The target is a lipocalin-like domain-containing protein from Bacteroidales. The site, where a nanobody (VHH) sits in the model, combines a short helical stretch, several strands and nearby loops. Every structure and every change in binding here is a computed prediction, not a measurement.

Target sequence: MKKFLCFSLILLAFACASDPQKEMEKTIVGEWCNPYTYQSTGELKGFHFKKGGDCEAINIPSLELKSWEIKDGYLIVKGQEVAEDGTKEVYETKERIGLLTRDSLSLVVQEANPRLAFLYINAKKLKK

Starting nanobody: EVQLVESGGGLVQAGGSLRLSCVASGIDIEGSALAWYRQPPGNERDWVATIQGDATYYADSVKGRFTVSRDNAKNTLYLQMNSLEPEDTATYYCWDRELHIWGQGTLVTVSS

The two are predicted to dock like this:
């Protein structure tokens, strides 16, 4: 049995990154905005995912977001939706992550076709 | 107050056409990520079409027959439905991705 095979796989998988979920959690920290709203109106609109699991909405005044987490490739976001009279209702989403890179985040529209997704771009990239 | 209101549903013969409207108030939908869903009688809500900016996507069952579009000046999302079939009978809903809000729906009935 060749022990060299296990060593080679470890090298190809980046020695510092052993857990794909941990890498996604690191990468998703940042501000993620709808590129088309920015292109058409100049407004940054989207989500700020903070290290440690806190999150905020960006220019969506009806959302008071509280937390995010990634579990089994799903992004779970929790908070409250604020009505015009100030009453608050539970806001909770669970959406499959399609693509997540330094610059791009996609959230899947239909599980059977993960390329059909809503696109968000890192705000630092948009402002360039 | 943020609100989505669908209209334009009704009874139509197979092979006919309808245009649905979704008027938004309390938000500006320019560039927004929006979708149409439909719920056939006694069934679950199914995805129909998505628009985000200029990008549009369609379920295979409606591709080539349905067109989603947006009129920013009227703050309105449209669904043009052509070559309607009885299986298109459903309540049609518009949906805003960022807010996760739904309209109340508009009923489309396609008779054979």
């Amino acid at each position: 049995m060749k022990k060299f095979l296990c060593f080679s796989l470890i090298l190809l998988a980046f020695a510092c990154a052993s857990d794909p979920q941990k890498e996604m959690e690191k990468t998703i920290v940042g501000e993620w905005c709808n590129p088309y709203t920015y292109q058409s109106t100049g407004e940054l609109k989207g989500f700020h995912f903070k290290k440690g699991g806190d999150c905020e909405a960006i220019n969506i005044p009806s959302l008071e977001l509280k937390s995010w987490e990634i579990k089994d490739g799903y992004l779970i976001v929790k908070g409250q939706e604020v009505a015009e009279d100030g009453t608050k209702e539970v806001y909770e989403t669970k959406e499959r992550i399609g693509l997540l890179t330094r610059d791009s985040l996609s959230l899947v529209v239909q599980e059977a076709n993960p390329r059909l997704a809503f696109l968000y771009i890192n705000a630092k990239k948009l402002k360039k | 107050e943020v609100q989505l209101v669908e209209s334009g549903g009704g009874l139509v013969q197979a092979g006919g056409s309808l245009r649905l409207s979704c008027v938004a108030s309390g938000i500006d939908i320019e560039g927004s990520a929006l979708a149409w869903y439909r719920q056939p009688p006694g069934n679950e809500r199914d995805w129909v079409a998505t628009i985000q900016g200029d990008a549009t996507y369609y379920a295979d069952s409606v591709k080539g027959r349905f067109t989603v579009s947006r009129d920013n000046a009227k703050n309105t999302l449209y669904l043009q439905m052509n070559s309607l079939e009885p299986e298109d009978t459903a309540t049609y809903y518009c949906w805003d991705r960022e807010l996760h809000i739904w309209g109340q729906g508009t009923l489309v009935t396609v008779s054979s």

Numbering runs sequentially along each chain, without an antibody scheme. The target's helical stretch includes Y36, T37 and S40, its strands supply E95, F118 and Y120, and its loops add N34, K45, R115 and L116. Each mutant is made from the current lead, initially the starting nanobody, and compared with it.

Is R97I, in CDR3, likely to gain or lose affinity for the target? It is likely to lose a great deal. The binder's R97 forms a salt bridge with target E95 and lies against target F118, whereas the mutant cannot be placed reliably. Isoleucine has neither the charge nor the reach of arginine, which probably explains the loss.

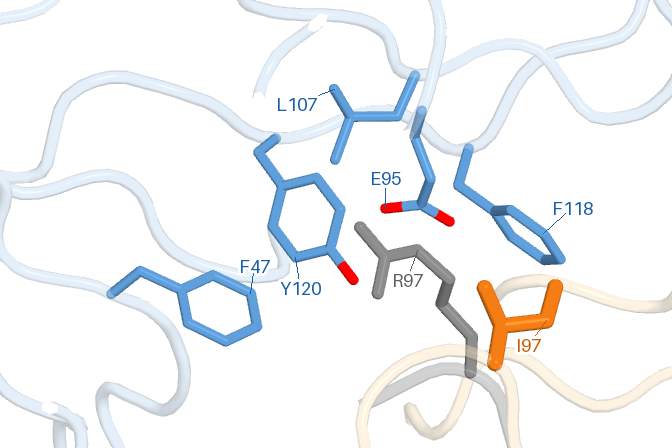
R97I is laid onto the earlier pose near target E95, F118 and Y120, with the old side chain gray, the new one orange and target residues blue. In every panel, a dashed line is a polar contact in that particular model; the description keeps to bonds found in a majority of the models.

Does L34Q, in CDR1, weaken or strengthen the binder's grip? It is predicted to weaken it greatly. The binder's L34 only grazes target F118, and glutamine leaves the docking uncertain. So small a contact does not explain the result, although a polar group here may disturb the nanobody's own packing.

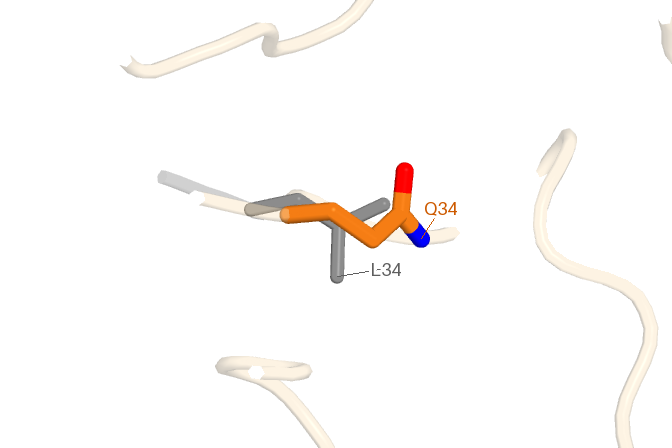
L34Q is shown with no target residue close enough to draw.

In the model, does G31N tighten or loosen the complex? It loosens it severely. The binder's G31, in CDR1, hydrogen-bonds through its backbone to target N34, but with asparagine no dependable binding mode emerges. There may be little room for this side chain beside the target's helix.

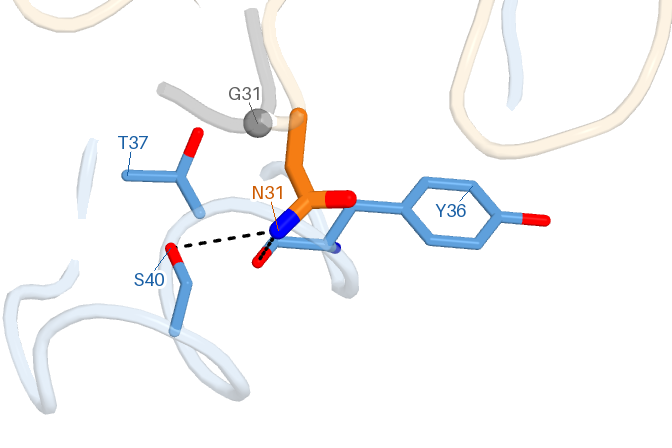
G31N is shown beside target Y36, T37 and S40.

Will G31Y let the binder engage the target more strongly? No, the prediction is far weaker engagement. Again the model cannot settle on a complex, so nothing can be seen to replace the backbone bond to target N34. An aromatic ring fares as badly as an amide, suggesting that size matters here.

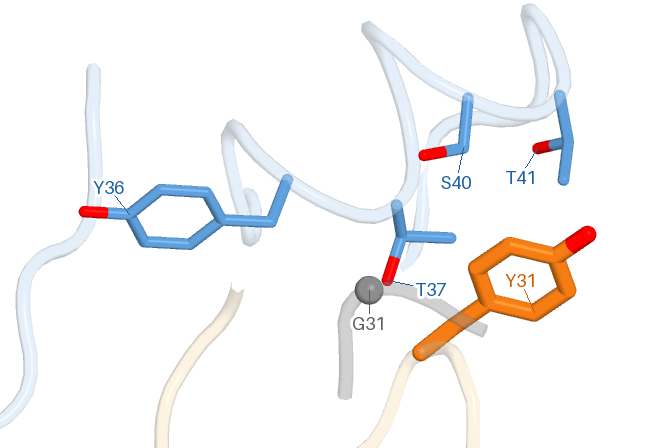
G31Y is shown beside target Y36, T37, S40 and T41.

Does Y57S, in CDR2, do anything to binding? Yes, it greatly strengthens predicted binding and becomes the current lead. The tyrosine rests on target L116, which serine only brushes, while the binder's Q52 gains contact with target N34. Removing the ring may let CDR2 seat better, though the contacts alone do not account for so large a gain.

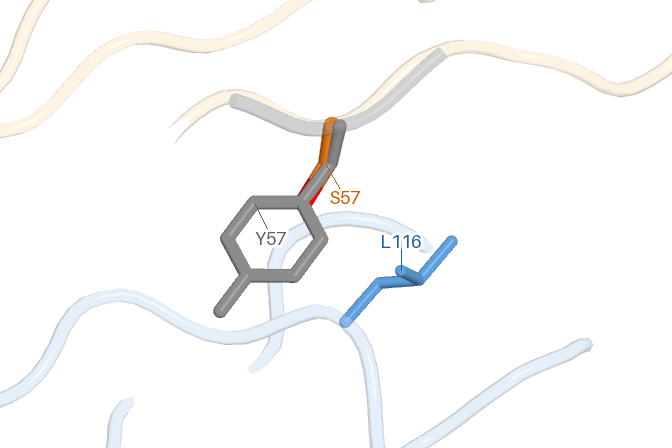
Y57S is shown next to target L116.

What is the net effect of adding A55V, also in CDR2? The model gives a net gain, and the mutation is carried forward. Alanine has no lasting contact with the target, whereas valine reaches target Y36. Its branched, nonpolar side chain plausibly covers a little of that aromatic ring.

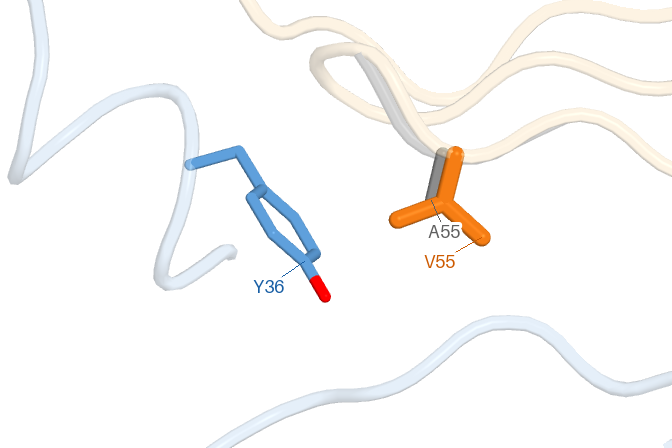
A55V is shown next to target Y36.

Is the combination of L34M in CDR1 with E98D and L99D in CDR3 likely to gain or lose affinity? It is likely to gain, and all three join the current lead. The binder's M34 skims target F118, as leucine did. The shorter D98 keeps the hydrogen bond to target N34 but gives up the one to Y120, along with contacts to K45 and F47. D99 trades leucine's contact with target I60 for a salt bridge to K45 and a backbone hydrogen bond to S62. Meanwhile the binder's W47 moves from target V109 and Q110 toward N113 and R115. The new charge pair is an attractive explanation, but no mutant isolates it.

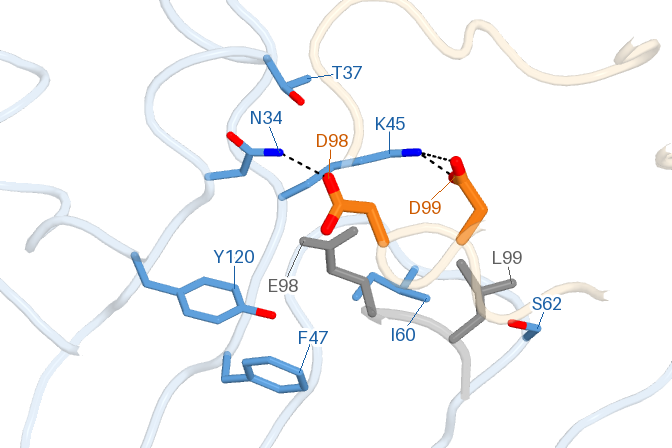
E98D and L99D are shown among target N34, K45, I60, S62 and Y120.

Do T50H and G53R in CDR2, together with R97K, weaken or strengthen the grip? The predicted grip is much weaker. The binder's H50 keeps target F118 but exchanges L116 for V109, and R53 leans on target Y36, which glycine scarcely met. K97 preserves the salt bridge to target E95 but loses arginine's hydrogen bond to Y120. The binder's W47 also leaves target N113, R115 and L116 for V109 and Q110. Keeping the charge at 97 is not enough in this combination, though the loss cannot be assigned to one mutation.

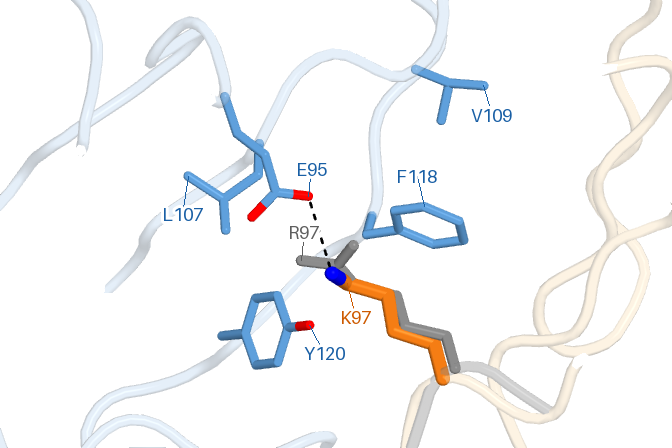
R97K is shown among target E95, F118 and Y120.

Do E30Q and A33Y in CDR1, with T50V, tighten or loosen the modelled complex? They loosen it considerably. The binder's Q30 retains target S40 but loses T41. Alanine at 33 meets only target F118, while tyrosine also reaches N34, Y36, L119 and Y120 and hydrogen-bonds to the L119 backbone. V50 loses target L116 and only grazes V109 and F118, and the binder's Q52 loses its hold on target N34. The new ring may crowd Q52 aside, although its effect is not separated from the others.

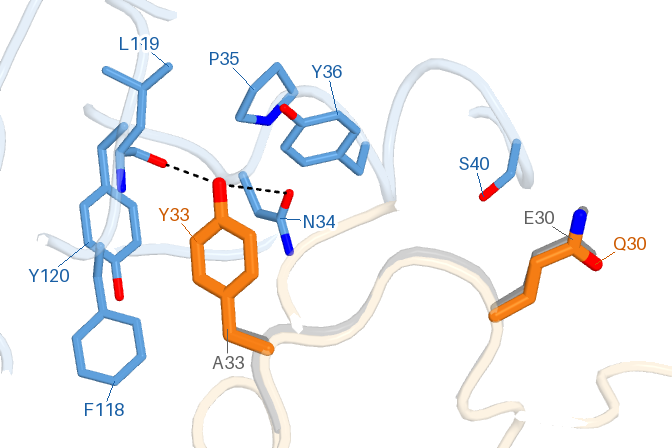
A33Y and E30Q are shown with target N34, Y36, S40, F118 and L119.

Will E30W, G53F and V55L together let the binder engage more strongly? No, it is expected to engage far less strongly. The binder's W30 loses glutamate's contacts with target S40 and T41, F53 presses against target Y36, and L55 meets target L116 in place of a by now faint contact with Y36. The whole binder shifts, breaking its G31 backbone bond to target N34 while its S57 bonds to the backbone of target A112 and N113. The combined bulk may be too much for the earlier fit.

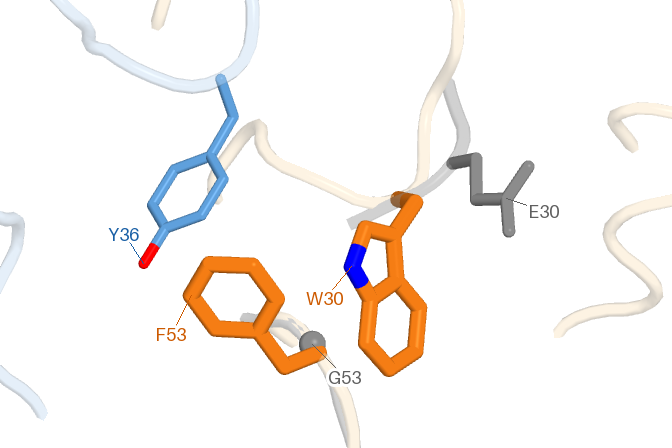
E30W and G53F are shown near target Y36, with the old binder laid onto the new pose.

Does D98Q do anything to binding? Not really, it is about neutral in the prediction, and the current lead keeps aspartate. Glutamine retains the hydrogen bond to target N34, adds one to T37 and touches K45, while the binder's W95 loses target F118. These changes may offset each other, and a negative charge at 98 appears dispensable.

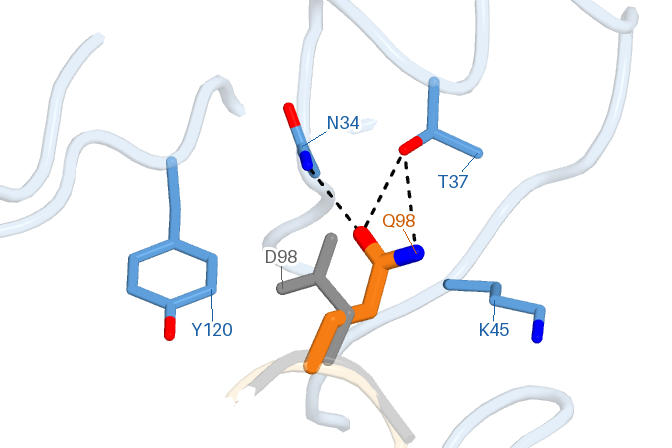
D98Q is shown among target N34, T37, K45 and Y120.

What is the net effect of Q52M in CDR2? It is a net loss in computed binding. Methionine touches the same target residues as glutamine, N34, Y36, F118 and L119, but cannot reproduce the hydrogen bonds to N34 and the L119 backbone. The binder's T50 also loses target L116. With the shape roughly preserved, the missing amide is the likely cause.

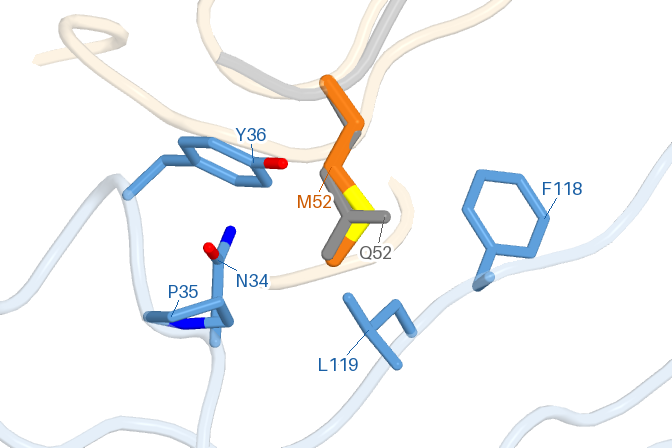
Q52M is shown among target N34, Y36, F118 and L119.

Is a mutant carrying M34F, G53F and Y58D likely to gain or lose affinity? It is likely to lose heavily. In the current lead, M34 and G53 lightly touch target F118 and Y36 respectively, and Y58 in CDR2 makes a backbone hydrogen bond to target R115. The mutant has no trustworthy placement, so contacts cannot identify the cause. Every mutant with a large residue at 53 fares badly, but each carries other mutations too.

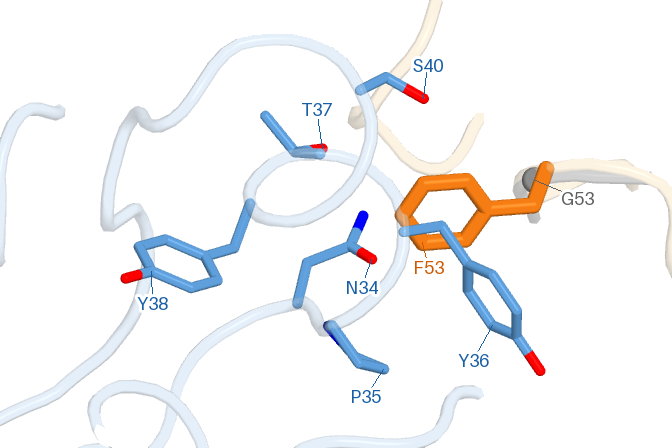
G53F is laid onto the earlier pose beside target N34, Y36, T37 and S40.

Does T50Y weaken or strengthen the grip? The model says it weakens it. Tyrosine keeps threonine's contacts with target L116 and F118 and adds a hydrogen bond to the backbone of target A117. However, the binder's S57 and Y58 both lose target R115. The ring may hold that part of CDR2 away from the target, costing more than the new bond returns.

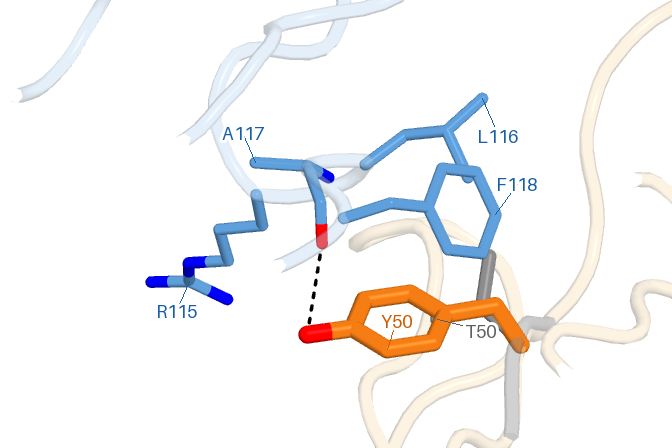
T50Y is shown beside target R115, L116, A117 and F118.

In the model, does W95Y in CDR3 tighten or loosen the complex? It loosens it. The binder's tryptophan lies against target F118, while tyrosine makes no persistent target contact. The binder's T50 loses target L116, and its W47 slides from target N113 and R115 to V109 and Q110. A new backbone bond from the binder's H100 to target S62 does not compensate. The smaller ring probably fills this space less well.

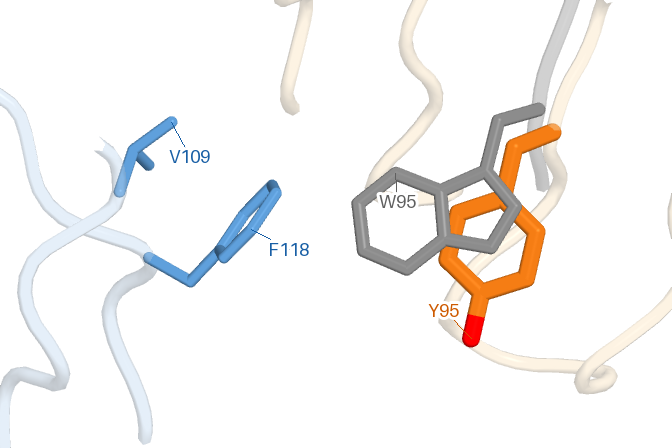
W95Y is shown near target V109 and F118.

Will E30T, G31S and S32N, all in CDR1, let the binder engage more strongly? No, predicted engagement is about the same, so the current lead stands. The binder's T30 keeps target T41 but loses S40. S31 preserves the backbone bond to target N34, touches Y36 and hydrogen-bonds to S40. N32 hydrogen-bonds to target T37, which serine only brushed. The added bonds bring no clear benefit, but in this company position 31 accepts a small side chain.

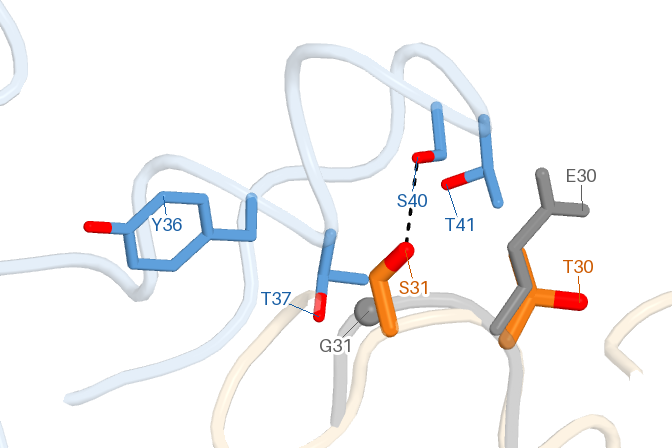
G31S and E30T are shown beside target Y36, T37, S40 and T41.

The best design overall carries L34M, A55V, Y57S, E98D and L99D. It is predicted to bind far better than the starting nanobody, and its interface is modelled with confidence.

Final nanobody: EVQLVESGGGLVQAGGSLRLSCVASGIDIEGSAMAWYRQPPGNERDWVATIQGDVTSYADSVKGRFTVSRDNAKNTLYLQMNSLEPEDTATYYCWDRDDHIWGQGTLVTVSS

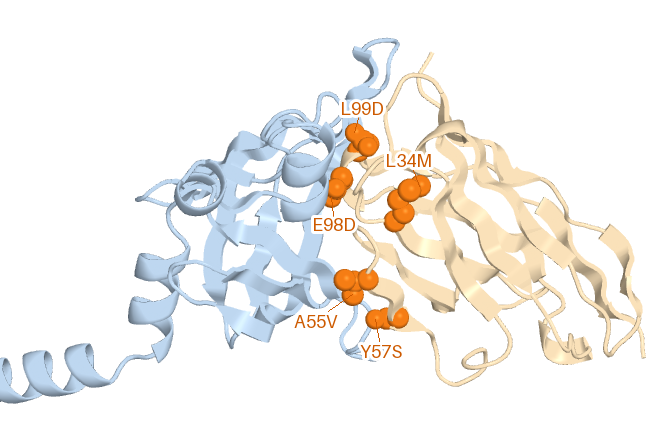
The final complex shows the target in pale blue, the binder in pale orange and side chains that differ from the start as orange spheres.

For this target, the predictions favor surrounding its F118 with the binder's A33, T50, Q52, W95 and R97. Position 95 prefers tryptophan to tyrosine, 52 an amide that bonds to target N34 and the L119 backbone, and 97 an arginine that reaches target E95 and Y120. Nearby, they favor a hydrogen-bonding side chain at 98 for target N34 and, on evidence from a combined mutant, aspartate at 99 for target K45. Compact residues suit CDR2, with threonine at 50, valine at 55 and serine at 57, in a pose where the binder's W47, S57, Y58 and D60 meet target R115, the last through a salt bridge.

The predictions argue against anything larger than serine at binder position 31, glutamine at 34, tyrosine at 50 or 57, and nonpolar replacements at 52 or 97. Bulk at 33 and 53 is also suspect, though tested only in combination. Added contacts often bring no predicted gain when they come at the expense of those with target N34, R115 or F118.